# Antibody substitutions against a Bacillales MBL fold metallo-hydrolase

The target was an MBL fold metallo-hydrolase from Bacillales, possibly a single domain of the protein.

Target sequence (residues written without a prefix): MPQLEFVQISRHIYKLTYKTVVGIPVKINTWYVLDGESVHIIDTGMKDYAHTQLNIAKSLGIPKSILLTHGHLDHINGAKYLRDNLNIPIYAHEVEAPFI

Starting antibody Fv (heavy chain H: and light chain L:, each numbered sequentially): VH: EVQLQESGPSLVKPSQTLSLTCSVTGDSILFLAVSWIRKFPGNKLEYMGYINVVGSAYYHPSLKSRISITRDTSKNQHYLQLSSVTTEDTATYYCANEHLDYWGEGTLVTVSA VL: DIVLTQSPATLSVTPGDSVSLSCRASQSVEKRVHWYQQKSHESPRLLIKYANILESGIPSRFSGSGSGTDFTLSINSVETEDFGMYFCQQSESRLITFGGGTKLEIK

Predicted starting complex, target first:
């Protein structure tokens, strides 16, 4: 099972990190940006861990958007899971847009 | 699958503190928040509040002076305390996940003078 | 608090009838309204999330619509198992609120 690390990195920003402990090392960072009661999700993990992001986002406030900063395909499936379960838009750089 | 179960006394005297426990199975509360809701006689629902995954509590304004919600992640439990109860606090008390799609069975608490 | 007003308070129907239940918010909640059914001696059951999204496992005779302040739950061809209480709930604010409920009862 990958390790999850959830930390506050500034007054309005939390970071969730996925780390594998077996096999090829993998480290995936995702963020939650708070603006009043609103929560903006920055990047997503793999689909297998998207339910944890869902729970954290709703716990921290009212989810409003997902911003993808990377074009990795495995992040797109996590983002779609969150979009569908939170009813919020995904925003992405031009390179990511055709996959959403 | 997530399951929630409320426990605590069914009868409380006025002016005392109502204390309930929500036990969670099927998932860890480390990243899962639990809300407290009560249903009054007459079928009115009131959201009472929750404690989030970073330990910040949010309460209904009318309860803020009397309510405390805490959790113990090692026991996978959430706790509700409501002080200075009156007969108007007689209700069925529920715990639910933050999505409000998994609810406990509810526990009726009667406050009797 | 965001106040949700449900109407009618009671709706008496015969199985097979189609019905609509109303929920009005005191301020815009966009589409952050959710609908619950509660039968006697049961916990609330989520039916519709975000105004119009059917929860998994809920029959397709249930549907929702609305945005802003006016929301509707519709039941096409009511079945005997549908009788009970129906509540709307908003999540536009972190401190959520519920409507007063509509009782759906057999005529």
């Amino acid at each position: 099972m990958p390790q999850l690390e959830f930390v506050q990195i500034s007054r309005h920003i939390y970071k969730l990190t996925y780390k594998t402990v077996v096999g090829i090392p993998v480290k995936i960072n995702t963020w939650y940006v708070l603006d009043g009661e609103s929560v903006h999700i920055i990047d997503t993990g793999m689909k297998d861990y998207a339910h944890t992001q869902l729970n954290i986002a709703k716990s921290l406030g009212i989810p409003k958007s997902i911003l993808l900063t990377h074009g990795h395909l495995d992040h797109i499936n996590g983002a779609k899971y969150l979009r569908d379960n939170l009813n919020i838009p995904i925003y992405a750089h031009e390179v990511e847009a055709p996959f959403i | 699958e997530v399951q929630l179960q409320e426990s605590g006394p069914s009868l409380v005297k006025p002016s005392q503190t109502l204390s309930l426990t929500c036990s969670v199975t099927g998932d860890s509360i480390l990243f899962l928040a639990v809300s407290w809701i009560r249903k009054f006689p007459g079928n009115k629902l009131e959201y009472m509040g929750y404690i989030n995954v970073v330990g910040s509590a949010y309460y209904h304004p009318s309860l803020k002076s009397r309510i405390s919600i805490t959790r113990d992640t090692s026991k996978n439990q959430h706790y509700l305390q409501l002080s200075s109860v009156t007969t108007e606090d007689t209700a069925t008390y529920y715990c639910a996940n933050e999505h409000l799609d998994y609810w406990g069975e509810g526990t009726l608490v009667t406050v009797s003078a | 608090d965001i106040v949700l007003t449900q109407s009618p308070a009671t709706l008496s129907v015969t199985p097979g009838d189609s019905v609509s239940l109303s929920c009005r918010a005191s301020q815009s909640v966009e589409k952050r309204v959710h609908w619950y059914q509660q039968k006697s001696h049961e916990s609330p059951r989520l039916l519709i999330k975000y105004a119009n999204i059917l929860e998994s496992g809920i029959p397709s005779r249930f549907s929702g619509s609305g945005s802003g302040t006016d929301f509707t739950l519709s039941i096409n061809s009511v079945e005997t198992e549908d009788f009970g209480m129906y509540f709307c709930q908003q999540s536009e604010s972190r401190l959520i609120t519920f409507g007063g409920g509509t009782k759906l009862e057999i005529k």

Every structure and binding outcome here is a prediction, with no experimental affinity measurement behind it.

Variant 1. H:H99K, in CDR-H3, left predicted binding about unchanged from the starting design, which served as the template. The histidine had rested against L54 and K58 on a target helix and made hydrogen bonds to N55 and K58. Lysine still lay against L54 and K58 but formed neither bond, and in the light chain L:R32 lost its hydrogen bond to the P63 backbone. These polar contacts therefore seemed dispensable, at least while the packing remained. The template kept its histidine.

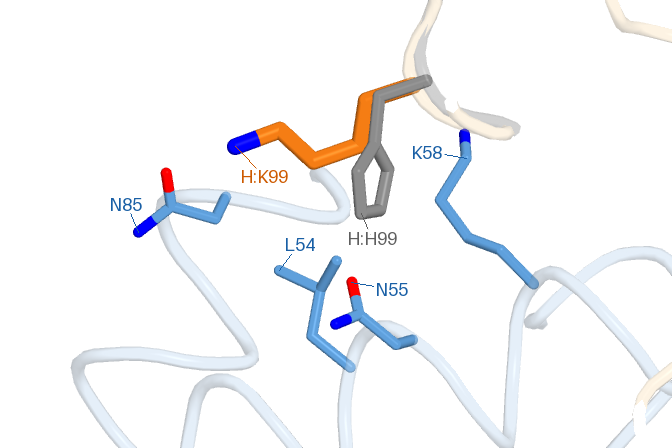
H:H99K beside L54, N55, K58 and N85, with the old side chain in gray, the new one in orange and the target's residues in blue. In every panel, a dashed line is a polar contact in that particular model; some don't hold up in repeat predictions, and the text doesn't count them.

Variant 2. Combining H:L32M in CDR-H1 with H:Y50S in CDR-H2 gave a poorer predicted binder. The leucine had touched N55, while the tyrosine had lain against S59 and hydrogen-bonded to its backbone. Neither replacement held a steady contact with the target. Elsewhere, L:K49 gained a hydrogen bond to N85, and L:R94 exchanged its bond to the L60 backbone for contact with I62. Serine was probably too short to span the gap that tyrosine had filled, but the cost could not be divided between the two substitutions. Both were dropped.

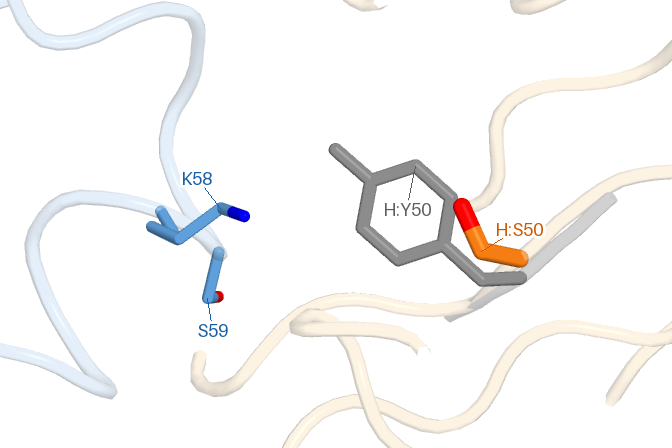
H:Y50S, shown with target residues K58 and S59.

Variant 3. L:V33L, in CDR-L1, was predicted to be harmless. Neither valine nor leucine made a lasting contact with the target, so this small increase in hydrophobic bulk had no direct way to alter the interface. With nothing gained, the valine stayed.

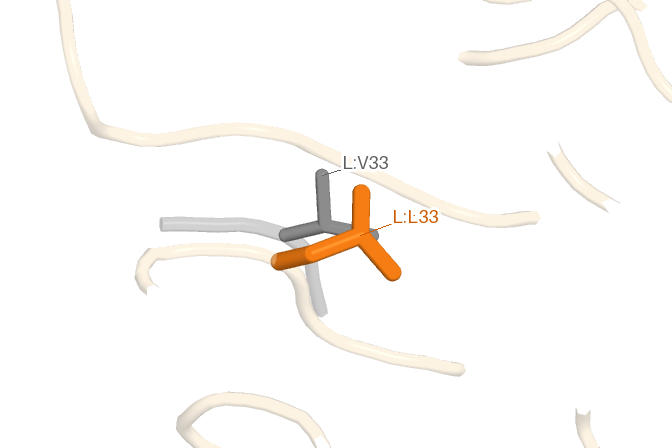
L:V33L, with no target residue near enough to be drawn.

Variant 4. With L:R94K in CDR-L3, predicted binding was essentially unchanged. Arginine had leaned on E37, in a target loop, and its own backbone had hydrogen-bonded to that residue. It had also reached the backbone of L60. Lysine preserved both interactions with E37 and gave up the bond to L60. A main-chain hydrogen bond can survive a change of side chain, and lysine is also long and positively charged, which may explain why it stood in so easily. The template retained arginine.

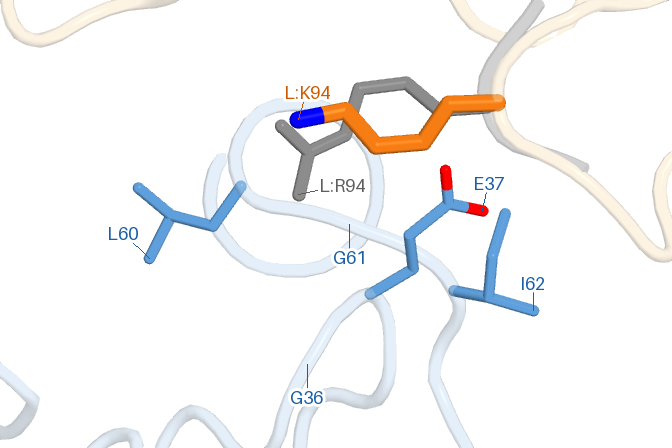
L:R94K near target residues G36, E37, L60, G61 and I62.

Variant 5. L:R32E, in CDR-L1, was strongly disfavored by the calculation. The arginine had lain along I62 and K64 and donated a hydrogen bond to the backbone of P63, all in one target loop. Its positive charge sat close to that of K64, so on charge alone glutamate might have looked like the better partner. Yet the variant could not be placed on the target with confidence. Glutamate is shorter and its side chain cannot donate a hydrogen bond, so arginine's fit along the loop may have mattered more than the nearby repulsion. The substitution was discarded.

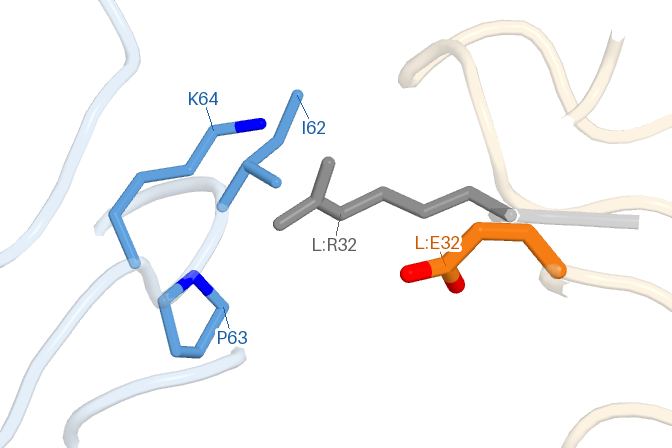
L:R32E alongside target residues I62, P63 and K64.

Variant 6. The calculation was indifferent to L:I53L in CDR-L2. Isoleucine had only grazed N87, and leucine made an equally faint contact with D84. Exchanging two similar hydrophobic side chains at the rim of the interface apparently mattered little, and the template was left alone.

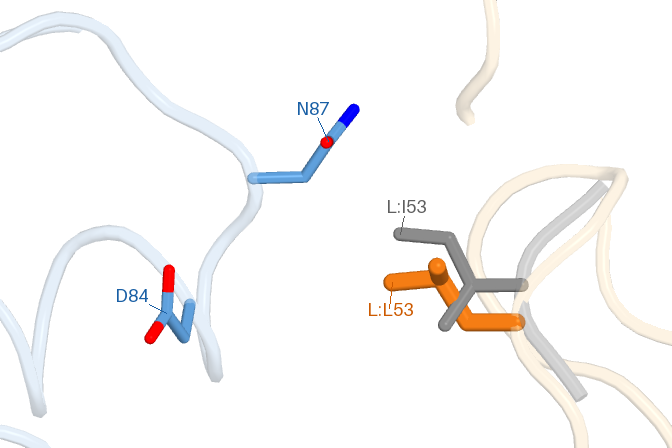
L:I53L with target residues D84 and N87.

Variant 7. H:N52D, in CDR-H2, was predicted neither to improve nor to impair binding. Aspartate has nearly the shape of asparagine and sat against S59 in the same way, with no evident penalty for its charge. L:R94 picked up a hydrogen bond to the S59 backbone and contacts with G61 and I62, but these brought no clear benefit. Asparagine was retained.

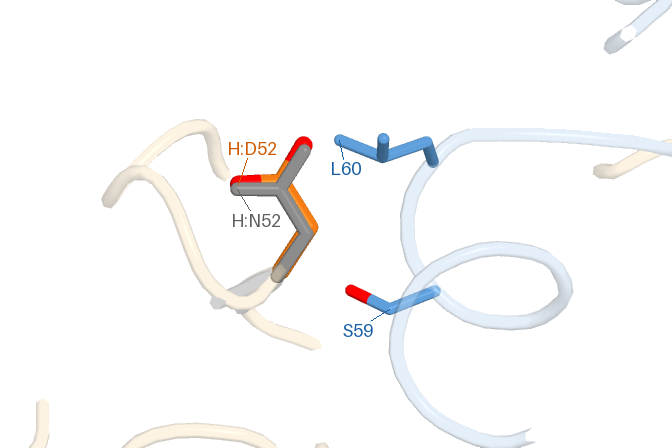
H:N52D next to target residues S59 and L60.

Variant 8. H:L30R in CDR-H1 and H:V54A in CDR-H2 together improved predicted binding. The leucine had made no steady target contact, whereas arginine formed a hydrogen bond to the backbone of L4 in a target strand. Valine had touched F6, Y14 and L60, and the smaller alanine touched only Y14. Their neighbors gained contacts, however: H:V53 now met F6, and H:F31 reached L16 and made a hydrogen bond from its own backbone to N55. The arginine may have tethered the loop to the strand, or the alanine may have let the heavy chain settle closer. Neither was tested alone, so the credit belonged to the pair. This variant became the template.

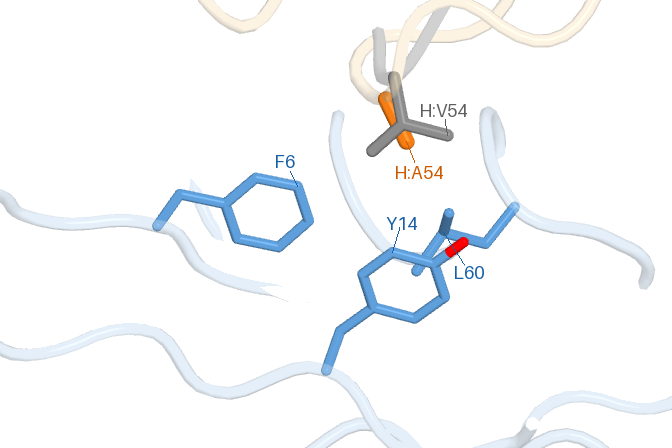
H:V54A among target residues F6, Y14 and L60.

Variant 9. Replacing a tyrosine in each chain, through H:Y50H and L:Y50V, reduced predicted binding. In CDR-H2, histidine kept the hydrogen bond to the S59 backbone but lost the tyrosine's packing against that residue. In CDR-L2, where tyrosine had covered L86 and N87, valine reached only N87. As in variant 2, L:K49 bonded to N85, and L:R94 traded its L60 bond for contact with I62. Both replacements offered less surface than tyrosine, which suggested that lost packing was the problem, although either could have been responsible. The template kept both tyrosines.

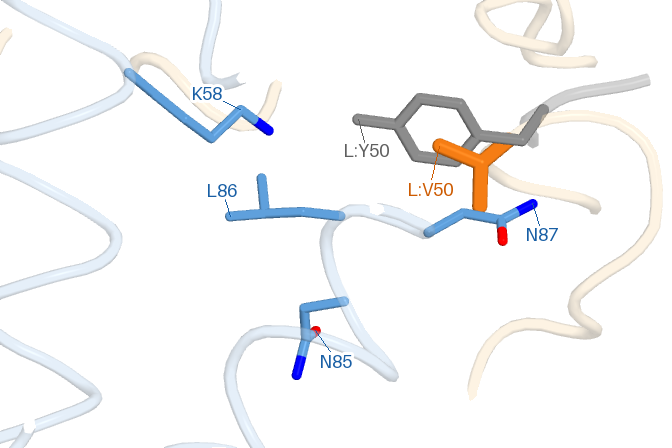
L:Y50V, drawn with target residues K58, N85, L86 and N87.

Variant 10. L:E92S, in CDR-L3, made no real difference to predicted binding. Glutamate had formed a salt bridge with K64, while serine merely brushed I62. Salt bridges near solvent often contribute little, because both charges are well hydrated when apart, and that may have been the case here. The glutamate remained in the template.

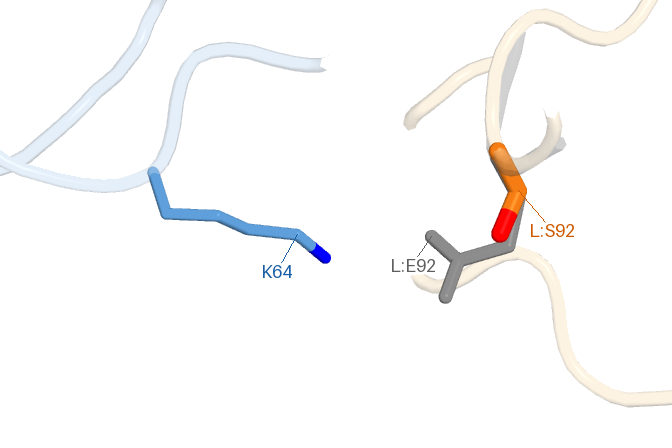
L:E92S and target residue K64.

Variant 11. L:R32W was predicted to be very harmful. In the current template, this CDR-L1 arginine still lay against I62 and K64, close to the lysine's positive charge, though without the earlier hydrogen bond to P63. Tryptophan removed the like-charge pairing and offered a broad surface, but no reliable model of the complex emerged. Since both an acid and a bulky aromatic had now failed here, the loop seemed to suit a long, flexible side chain, perhaps one with a positive tip. The contacts could not show which property mattered most. Arginine stayed.

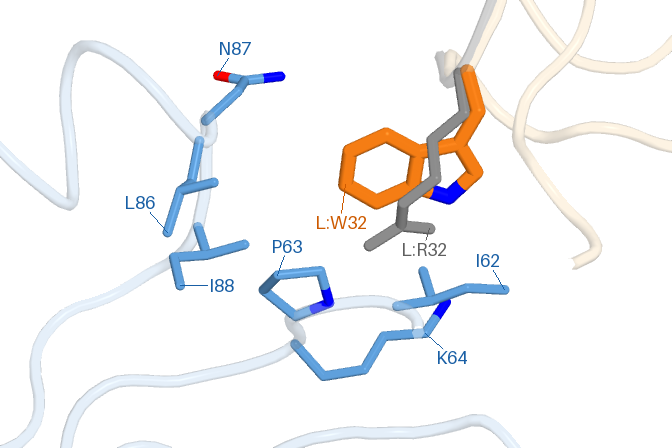
L:R32W with target residues I62, P63, K64, L86, N87 and I88.

Variant 12. H:F31L in CDR-H1, together with H:N52S in CDR-H2, made a much poorer predicted binder. Phenylalanine had bridged a largely hydrophobic patch, touching L4, F6 and L16 on the strands and T52 and I56 on the helix, while its backbone bonded to N55. Leucine kept only the contacts with T52 and I56, and the neighboring H:R30 also lost its bond to L4. Serine at H:52 still touched S59, just as asparagine had. The loss of the aromatic ring was thus the likelier cause, since leucine appeared unable to reach the strands, but the variant did not isolate it. Neither substitution was kept.

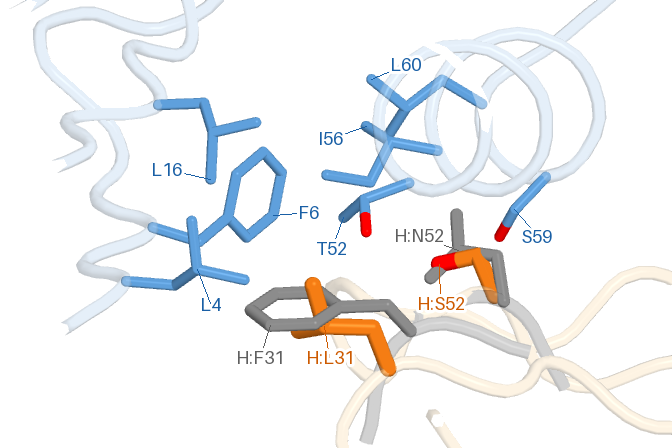
H:F31L and H:N52S with target residues L4, F6, L16, T52, I56, S59 and L60.

Variant 13. L:S93R, in CDR-L3, was favored by the calculation. Serine had made only glancing contact with E37 and I62, whereas arginine formed a salt bridge with E37. Its length and positive charge plausibly turned an underused position into a partner for this acidic loop residue, right beside L:R94. As the only substitution in the variant, it could be credited with the gain, and it joined H:L30R and H:V54A in the template.

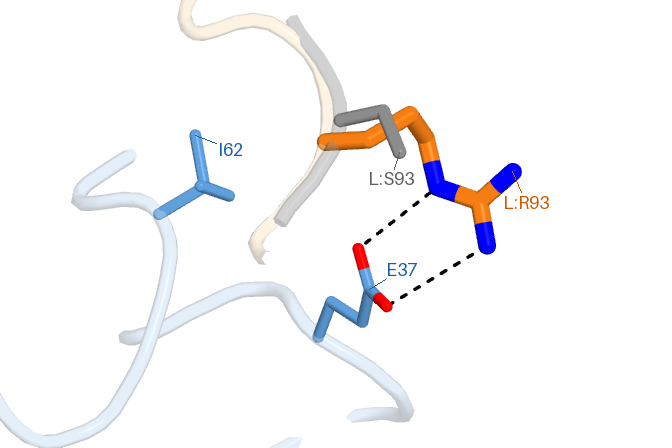
L:S93R beside target residues E37 and I62.

Variant 14. H:N52D, made this time on the updated template, again left predicted binding about unchanged. Aspartate and asparagine both rested on S59. The agreement with variant 7 suggested that this CDR-H2 position accepted either an amide or an acid of this size. The substitution was not adopted.

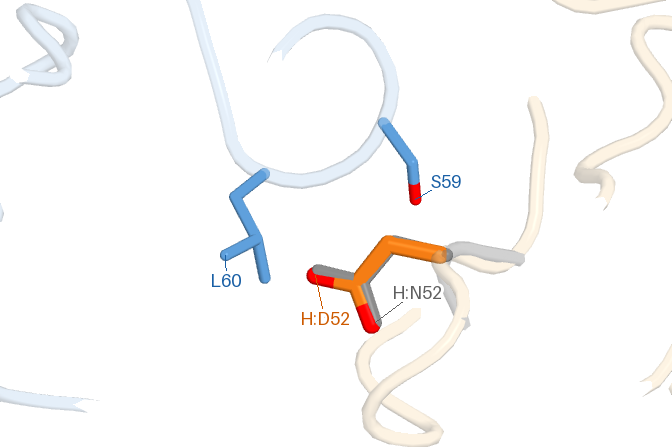
H:N52D on the updated template, with target residues S59 and L60.

Variant 15. L:E30G, in CDR-L1, was neutral in the calculation. Neither residue had a persistent contact with the target, and removing the charged side chain while allowing the backbone more freedom had no evident effect. The template kept its glutamate.

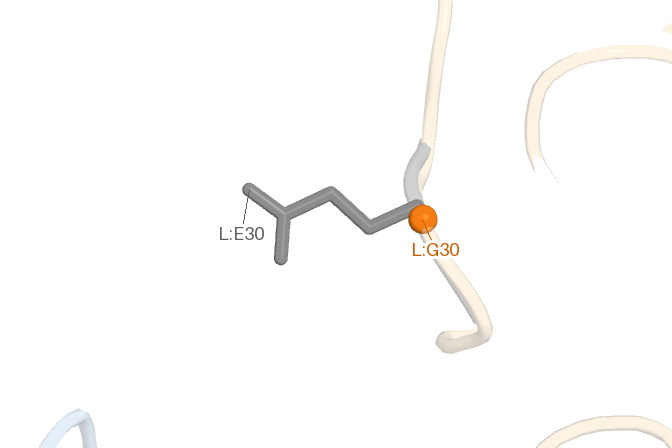
L:E30G, with no target residue within drawing range.

The best design overall was variant 13, carrying H:L30R, H:V54A and L:S93R. It was a better predicted binder than the starting antibody, and its interface was modelled with confidence.

Final sequence: VH: EVQLQESGPSLVKPSQTLSLTCSVTGDSIRFLAVSWIRKFPGNKLEYMGYINVAGSAYYHPSLKSRISITRDTSKNQHYLQLSSVTTEDTATYYCANEHLDYWGEGTLVTVSA VL: DIVLTQSPATLSVTPGDSVSLSCRASQSVEKRVHWYQQKSHESPRLLIKYANILESGIPSRFSGSGSGTDFTLSINSVETEDFGMYFCQQSERRLITFGGGTKLEIK

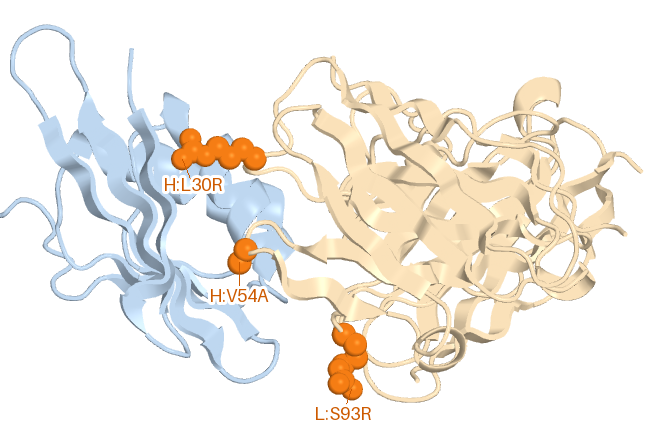
The whole final complex, with the target in pale blue, the antibody in pale orange and the side chains that differ from the start as orange spheres.

On the heavy chain, the predictions favored an aromatic residue at H:31, bridging L4 and F6 on the target's strands and T52 and I56 on its helix. They favored a long hydrogen-bond donor at H:30, reaching the L4 backbone, in combination with a small residue at H:54 against Y14. Around S59, the final model used the ring and hydrogen bond of H:Y50 and the packing and backbone of H:V53. Nearby, H:52 accepted asparagine or aspartate, and H:99 accepted histidine or lysine against L54 and K58.

On the light chain, the calculation favored arginine at L:32 along I62 and K64, despite the like charge, and arginine at L:93 to pair with E37. Either arginine or lysine suited L:94, while L:Y50 covered L86 and N87. The salt bridge from L:E92 to K64 appeared optional, and the substitutions at L:30, L:33 and L:53 had little predicted effect.

Above all, the predictions argued against glutamate or tryptophan at L:32. They also cautioned against shrinking H:F31, H:Y50 or L:Y50, although each of these was changed only alongside another substitution. Overall, they favored keeping the aromatic packing and adding long, basic side chains where an acid or backbone group on the target was within reach.